Target, a DUF2442 domain-containing protein from Hymenobacteraceae: MKFIVIPPAAKASSQYVRVESAQLVAPYTLAITFNTGETRTVDFGPFLRASHHPAVRAYLDEARFQEFEVVGGNLNWHDYDLIFPVADLYAGSIS

Starting design, an 84-residue minibinder: RFSEEDLERAVAALAESGDRLAARRILARMLEVRAADGPDAEARLIQLAADLERLIEDYERRGRRVRGSWRGVVRRFRELAEAQ

Folding the sequences together gives this model.
Amino acid sequence: MKFIVIPPAAKASSQYVRVESAQLVAPYTLAITFNTGETRTVDFGPFLRASHHPAVRAYLDEARFQEFEVVGGNLNWHDYDLIFPVADLYAGSIS
Amino acid sequence: RFSEEDLERAVAALAESGDRLAARRILARMLEVRAADGPDAEARLIQLAADLERLIEDYERRGRRVRGSWRGVVRRFRELAEAQ
């Protein structure tokens, strides 16, 4: 038996996008799955390479980049040392 | 409706507190979205406020101290978004 939950039409709650999971699929590239059921592929390489901050450029080390985590609906690295707004991840607009 | 003045006041309050939360990226993006004032600005601001709220809740869950100014910022923005 398939259980189908239809959330109530609330003004904002059913419209909030959250990250549910992420998977490394290429260097600096994550396939990110959202609570909408959609999966978007985001390449962080251009952002990392364009940065002038040594702390951000440290993530050009692939081993360090692979240490991302999904916590509380957010994608982050090392206790929020590096984080991106979910709205930007969903839009594919990393800056 | 989110005003640029409300957002600037929120950013200034958080900067003055010396808060080390990584939320400044989200707040800076909120300022950019408000300044651009595109057709989806209010919807994007609502989502960014939700992102900030989740980050703050997770930070507290990890035992870190979160200054009251962060919660006030999120509450203010959600109130303004809901007034639309």
């Amino acid at each position: 038996m398939k259980f189908i939950v239809i959330p109530p039409a609330a003004k904002a709650s059913s419209q909030y996008v959250r990250v549910e999971s992420a998977q490394l699929v290429a260097p600096y590239t994550l396939a990110i799955t959202f609570n909408t059921g959609e999966t978007r592929t985001v390449d962080f390489g251009p952002f990392l390479r364009a940065s002038h901050h040594p702390a951000v450029r440290a993530y050009l080390d692939e081993a360090r980049f692979q240490e991302f985590e999904v916590v509380g609906g957010n994608l982050n690295w090392h206790d929020y040392d590096l984080i991106f707004p979910v709205a930007d991840l969903y839009a594919g607009s990393i800056s | 409706r989110f005003s640029e003045e409300d957002l600037e006041r929120a950013v200034a309050a958080l900067a003055e507190s010396g808060d080390r939360l990584a939320a400044r990226r989200i707040l800076a993006r909120m300022l950019e979205v408000r300044a651009a004032d595109g057709p989806d600005a209010e919807a994007r601001l609502i989502q960014l406020a939700a992102d900030l709220e989740r980050l703050i809740e997770d930070y507290e869950r990890r035992g870190r101290r979160v200054r009251g100014s962060w919660r006030g910022v999120v509450r203010r923005f959600r109130e303004l978004a809901e007034a639309q």

The site on the target consisted mostly of loops, around Tyr16 to Arg18, Gly72 and Asp79 to Pro85, bordered by strand residues Val71 and Asn74 and helical residues such as Phe47 and Asp88. The binder faced it mainly with helices 2 and 3. All structures and effects on binding described here were computed, not measured. Every mutation was made in the binder, on the working design, meaning the best one up to that point.

The first design changed leucine 21 to proline, arginine 44 to leucine and leucine 55 to isoleucine. Leu21 had no steady contact, Arg44 grazed target Asp88, and Leu55 in helix 3 rested on target Tyr80. The result was a large predicted gain, and this became the working design. In a shifted pose, Ile55 reached both Tyr80 and Ile83 of the target, Pro21 brushed Tyr80 and Asp81, and Leu44 brushed Ala87. A better hydrophobic fit may have contributed, though no single mutation could be credited.

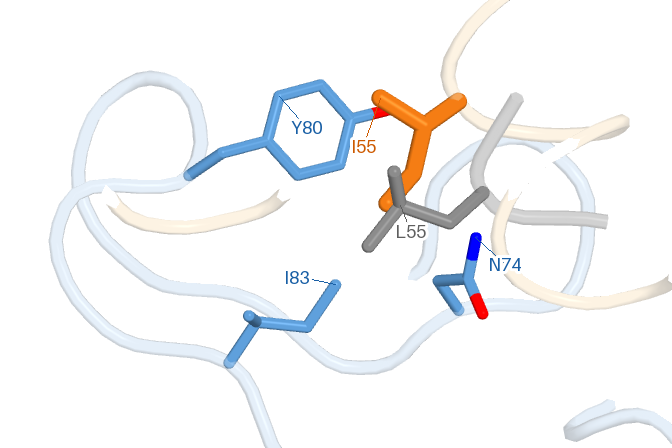
Leucine 55 to isoleucine near target Asn74, Tyr80 and Ile83, with the old side chain gray, the new one orange and target residues blue. These views use one predicted model apiece and draw its polar contacts as dashes; the text goes by what most predictions agree on, which may be fewer bonds.

Next came arginine 29 to methionine, arginine 54 to methionine and leucine 80 to phenylalanine. Arg29 in helix 2 had a salt bridge to target Asp88, Arg54 hydrogen-bonded to target Asn74 and the Gly72 backbone, and binder Leu80 had no steady contact. Predicted affinity decreased sharply, and no reliable complex emerged. Methionine retains much of arginine's length but lacks its charge and hydrogen-bond donors, a plausible cause.

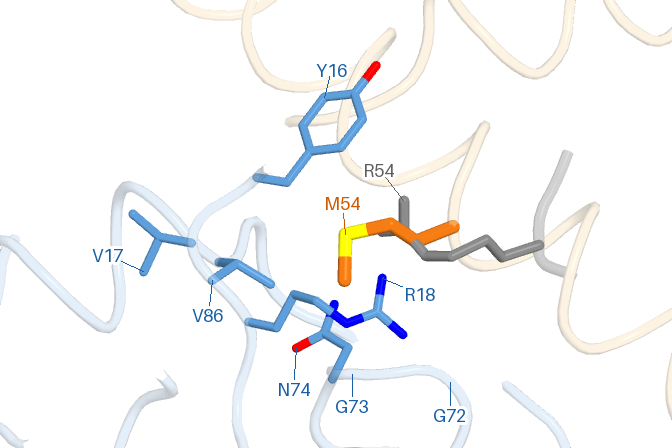
Arginine 54 to methionine beside target Arg18, Gly72, Gly73 and Asn74.

The third design combined isoleucine 55 to leucine, arginine 67 to proline and arginine 78 to leucine. Only Ile55 had steady contacts, with target Tyr80 and Ile83. The set was computed to be highly unfavorable, leaving the binder without a dependable placement. Leucine 55 had been compatible with the starting complex, so a loop distorted by Pro67 was one possible explanation.

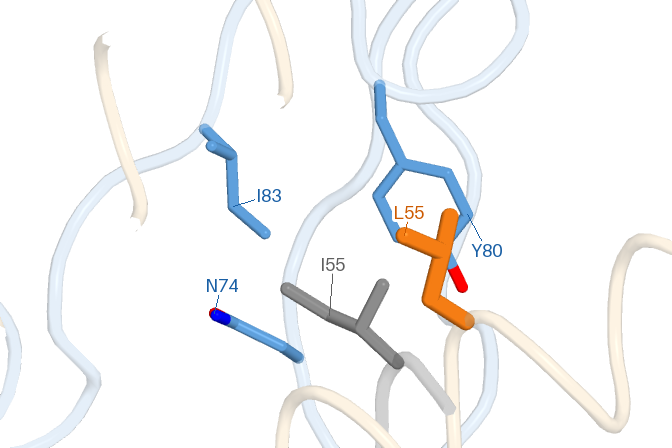
Isoleucine 55 to leucine near target Asn74, Tyr80 and Ile83.

Arginine 34 to leucine was then tried alone, at a helix 2 position with no lasting target contact. It was predicted to be helpful and was kept. The pose shifted, but Leu34 also stayed off the target, so direct contacts did not explain the gain.

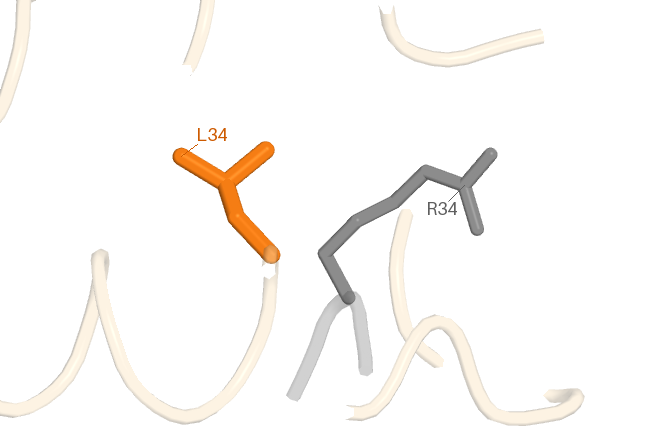
Arginine 34 to leucine, with no target residue close enough to draw.

Leucine 7 to arginine, arginine 20 to glutamate and arginine 78 to leucine followed. The first two positions were off the interface, while Arg78 in helix 4 now lay against target Tyr16 and hydrogen-bonded to it. Predicted affinity increased greatly, and all three were carried forward. None of the new side chains held a target contact, but the binder moved: Ala22 gained packing on target Ile83, Arg25 on target Pro85, and Arg64 bonded to the target's Asp79 backbone. The benefit therefore seemed indirect. Leu78, also present in the third design, was evidently tolerable in this company.

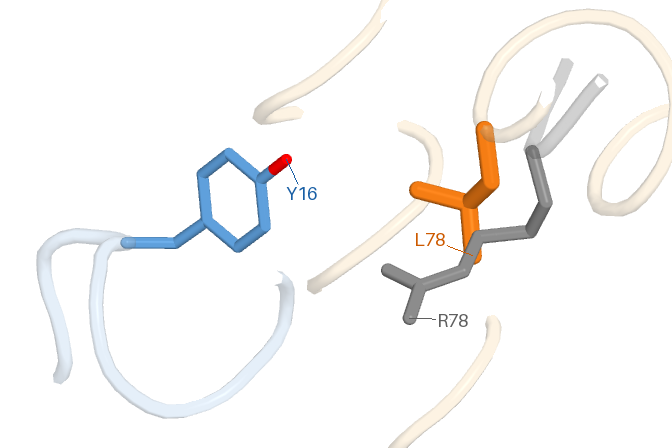
Arginine 78 to leucine next to target Tyr16.

The sixth design carried alanine 22 to leucine, isoleucine 46 to arginine and arginine 54 to glutamine. Ala22 sat against target Tyr80 and Ile83, with a backbone-to-backbone hydrogen bond to Tyr80. Ile46 lay on target Tyr16, and Arg54 bonded to target Gly72 and Asn74. A large predicted loss followed. Leu22 kept only the Tyr80 packing, Arg46 scarcely reached Tyr16, and Gln54 stayed against target Arg18 and Gly72 without either hydrogen bond. New contacts elsewhere, including a salt bridge from Asp51 to target Arg18, apparently could not compensate.

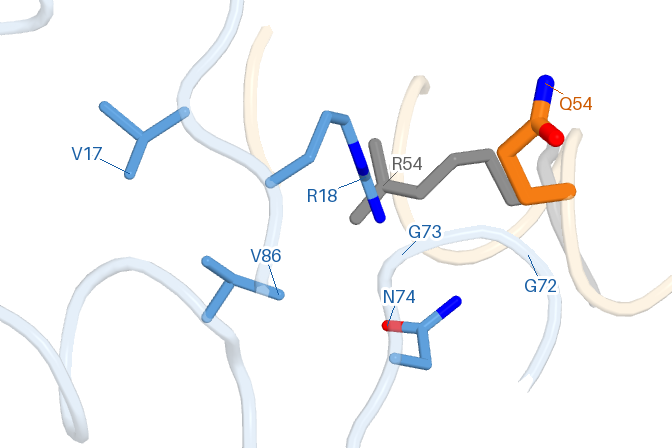
Arginine 54 to glutamine beside target Arg18, Gly72, Gly73 and Asn74.

Another single mutation was arginine 64 to methionine, in the loop after helix 3. Arg64 held target Asp79 through both a salt bridge and a hydrogen bond to its backbone. The swap was expected to hurt badly. Met64 made no steady contact, and the backbone bond between Ala22 and target Tyr80 disappeared too. This suggested that the positive charge helped seat the binder along that whole target loop.

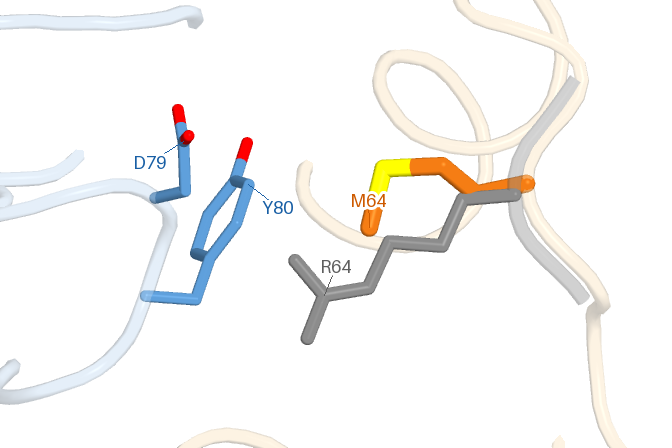
Arginine 64 to methionine near target Asp79 and Tyr80.

Leucine 44 to tyrosine, leucine 48 to methionine and glutamine 84 to histidine were tested together. Leu48 packed against target Pro85, while Leu44 and Gln84 only skimmed target Ala87 and Ile6, respectively. The combination was predicted to be very harmful. Tyr44 gained packing on target Ile4, Ala87 and Asp88 and hydrogen-bonded to Asp88, Met48 stayed on Pro85, and His84 lost touch. However, Ala22 and Arg64 lost their bonds to the target backbone, so the added contacts may have come at the cost of the central fit.

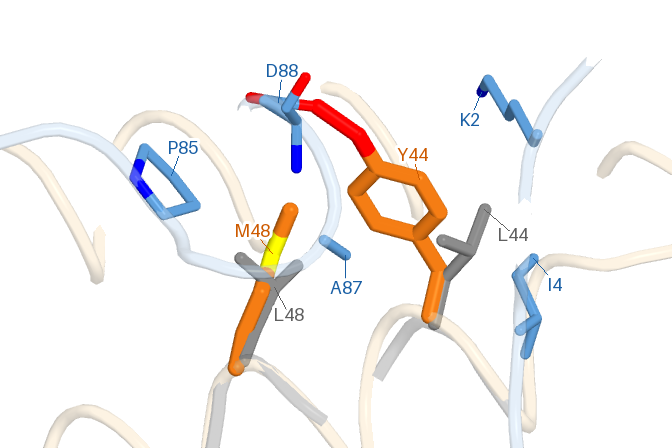
Leucine 44 to tyrosine and leucine 48 to methionine near target Ile4, Pro85, Ala87 and Asp88.

The ninth design introduced aspartate 58 to proline, arginine 62 to proline and glutamate 82 to arginine. Asp58 touched and hydrogen-bonded to target Tyr80, Arg62 paired with target Asp79, and Glu82 had no steady partner. Predicted affinity fell steeply, with no trustworthy pose. The prolines removed two polar contacts and, lacking backbone NH groups, probably disrupted helix 3.

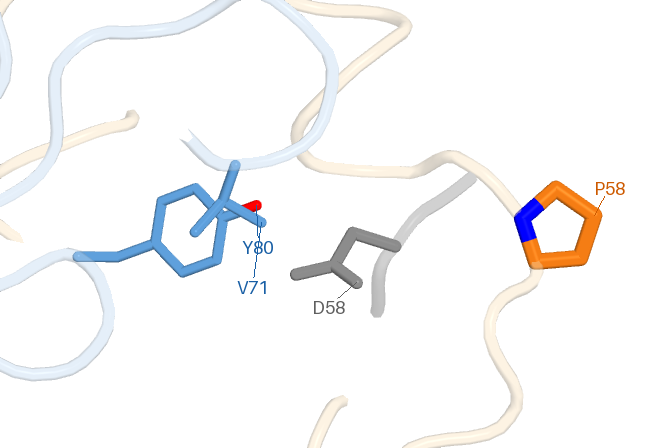
Aspartate 58 to proline, laid onto the earlier design's pose, near target Val71 and Tyr80.

Then came arginine 25 to isoleucine, arginine 29 to isoleucine and leucine 48 to phenylalanine. All three original residues lay against target Pro85. Arg25 also touched target Phe47 and bonded to the Ile83 backbone, and Arg29 paired with target Asp88. These mutations were computed to be strongly unfavorable and gave no convincing complex. Arginine can pack with its stem while bonding with its tip, and isoleucine likely could not fill that double role.

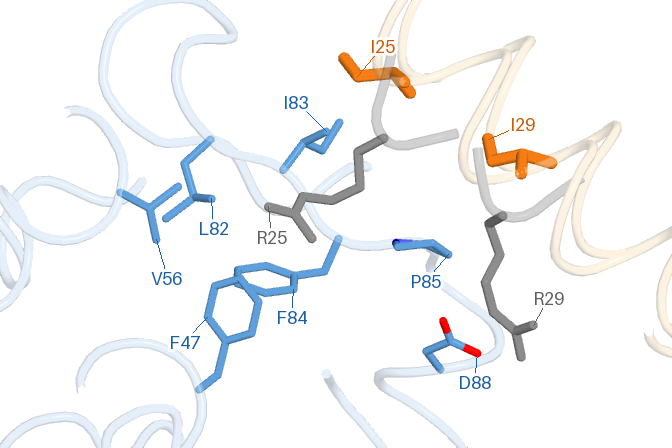
Arginine 25 to isoleucine and arginine 29 to isoleucine, laid onto the earlier design's pose, near target Phe47, Ile83, Pro85 and Asp88.

The next design had aspartate 58 to arginine, tyrosine 59 to aspartate and glutamate 82 to valine. Asp58 and Tyr59 both contacted target Tyr80, whereas Glu82 was off the interface. The predicted loss was large. Arg58 found a salt bridge to target Asp81 and a bond to the Tyr80 backbone, but Asp59 and Val82 made no steady contact, and the pose shifted until Ala22 left Tyr80. Disturbing the packing around that ring probably outweighed the new charge pair.

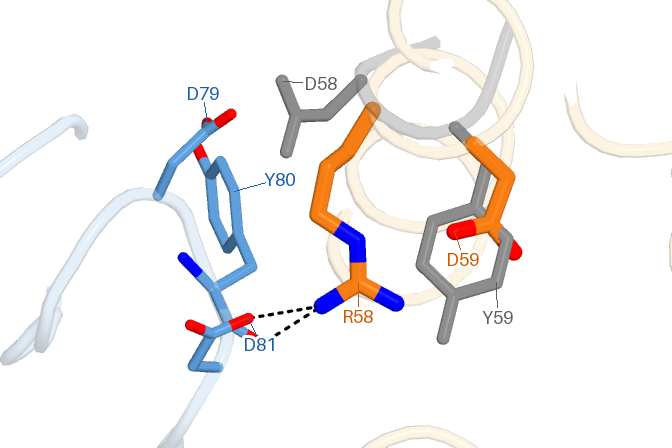
Aspartate 58 to arginine and tyrosine 59 to aspartate near target Asp79, Tyr80 and Asp81, with the old binder laid onto the new pose.

Aspartate 58 to tyrosine, on its own, replaced the same hydrogen-bond partner of target Tyr80. It was expected to hurt considerably. Tyr58 spread over target Val71, Asp79 and Tyr80 and bonded to Asp79, but Arg64 lost its salt bridge there and Ala22 its backbone bond. The bulky ring seemed to displace more useful interactions than it supplied.

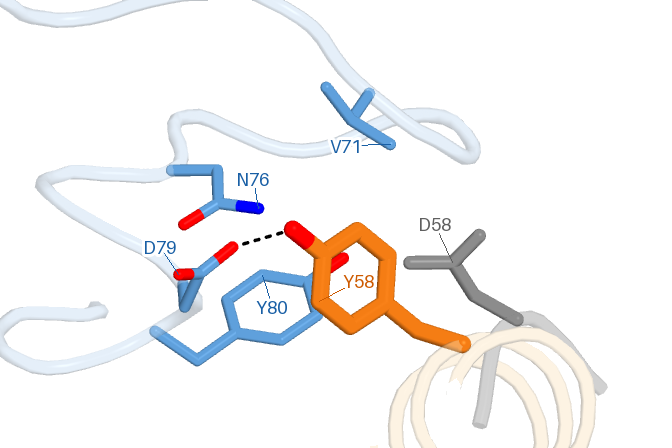
Aspartate 58 to tyrosine among target Val71, Asn76, Asp79 and Tyr80.

Another design joined alanine 22 to isoleucine, aspartate 51 to arginine and glutamine 84 to alanine. Ala22 nestled against target Tyr80 and Ile83, Asp51 in helix 3 had hydrogen bonds with target Asn74 and the Val86 backbone, and Gln84 grazed target Ile6. Predicted affinity dropped a long way, and the binder could not be placed with confidence. Crowding at position 22 or the larger, oppositely charged residue at 51 could each have been responsible.

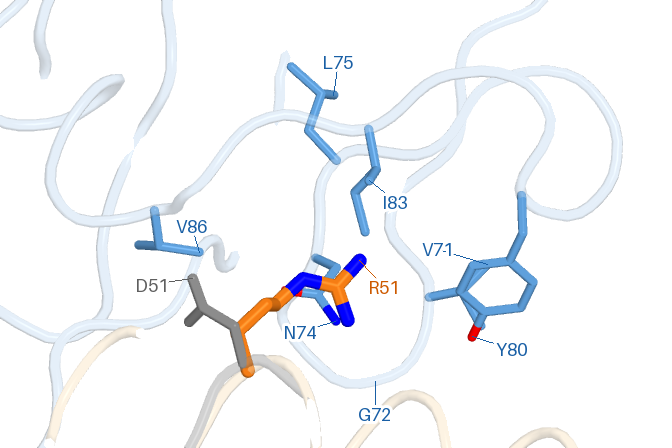
Aspartate 51 to arginine, laid onto the earlier design's pose, near target Asn74, Tyr80, Ile83 and Val86.

Leucine 44 to phenylalanine came with arginine 54 to glutamine and arginine 62 to tryptophan. Leu44 lightly touched target Ala87, Arg54 bonded to target Gly72 and Asn74, and Arg62 paired with target Asp79. The trio was predicted to be severely harmful, yielding no credible pose. Losing both arginines' polar contacts was a likely cause, although neither mutation was isolated.

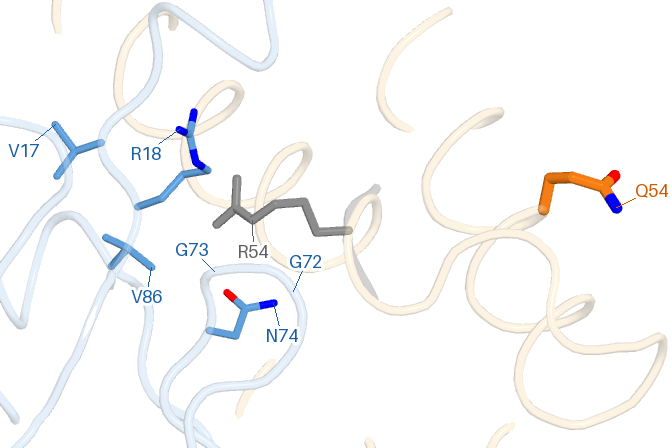
Arginine 54 to glutamine, laid onto the earlier design's pose, beside target Arg18, Gly72 and Asn74.

Isoleucine 26 to phenylalanine, isoleucine 46 to aspartate and tyrosine 59 to valine altered residues resting on target Pro85, Tyr16 and Tyr80, respectively. The outcome was a heavy predicted loss. Phe26 extended to target Ile83 and Phe84, Asp46 added target Pro7, and Val59 still touched Tyr80, but the binder shifted and Ala22 came away from Tyr80. The altered side-chain shapes may have prevented that close approach.

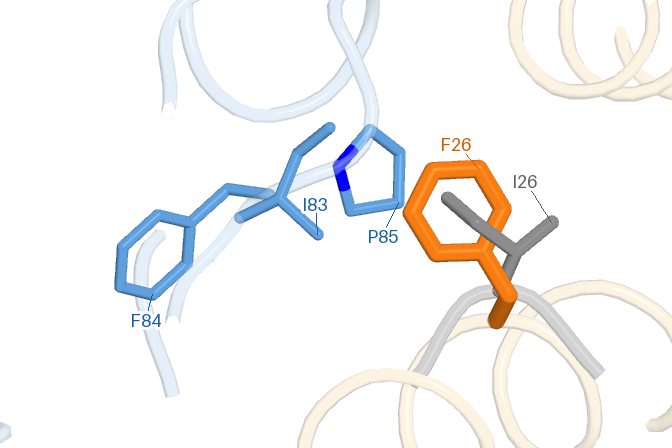
Isoleucine 26 to phenylalanine against target Ile83, Phe84 and Pro85.

Alanine 83 to aspartate changed a residue near the binder's C-terminus that had no steady target contact. It was predicted to be harmless, with essentially no change, and was not kept. Asp83 also stayed clear of the target, which probably explained the indifference.

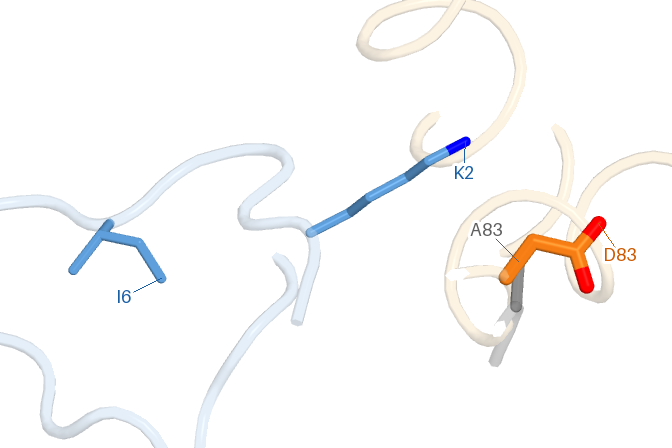
Alanine 83 to aspartate, with target Lys2 and Ile6 nearby.

The best design overall was the fifth, with Arg7, Glu20, Pro21, Leu34, Leu44, Ile55 and Leu78 replacing the starting residues. It had a confidently modelled interface and a large predicted gain over the start.

Final sequence: RFSEEDRERAVAALAESGDEPAARRILARMLEVLAADGPDAEALLIQLAADLERIIEDYERRGRRVRGSWRGVVRRFLELAEAQ

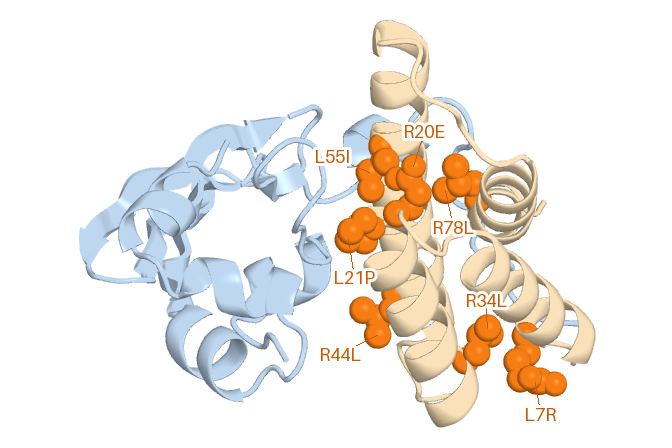
The whole final complex, with the target pale blue, the binder pale orange and side chains that differ from the start as orange spheres.

For this target, the predictions favored a close fit around its Asp79 to Pro85 loop. The binder surrounded target Tyr80 with a small Ala22, hydrophobic Ile55 and Tyr59, and a short hydrogen-bonding Asp58. Aliphatic Ile26 and Leu48 covered target Pro85, and Ile46 and Ala50 covered target Tyr16.

Polar contacts framed that packing. The models favored arginines at binder positions 62 and 64 for target Asp79, at 29 for Asp88, at 25 for the Ile83 backbone and at 54 for Gly72 and Asn74, plus aspartate at 51 for the Val86 backbone. Single mutations supported only Arg64 and Asp58 directly, so the other preferences were less certain.

The predictions argued against replacing those arginines with neutral residues, putting prolines in helix 3, or adding bulk at 22, 44 or 58. Extra contacts did not pay off when the backbone bond from Ala22 to target Tyr80 was lost, while several retained mutations lay off the interface and seemed to work by adjusting how the binder sat.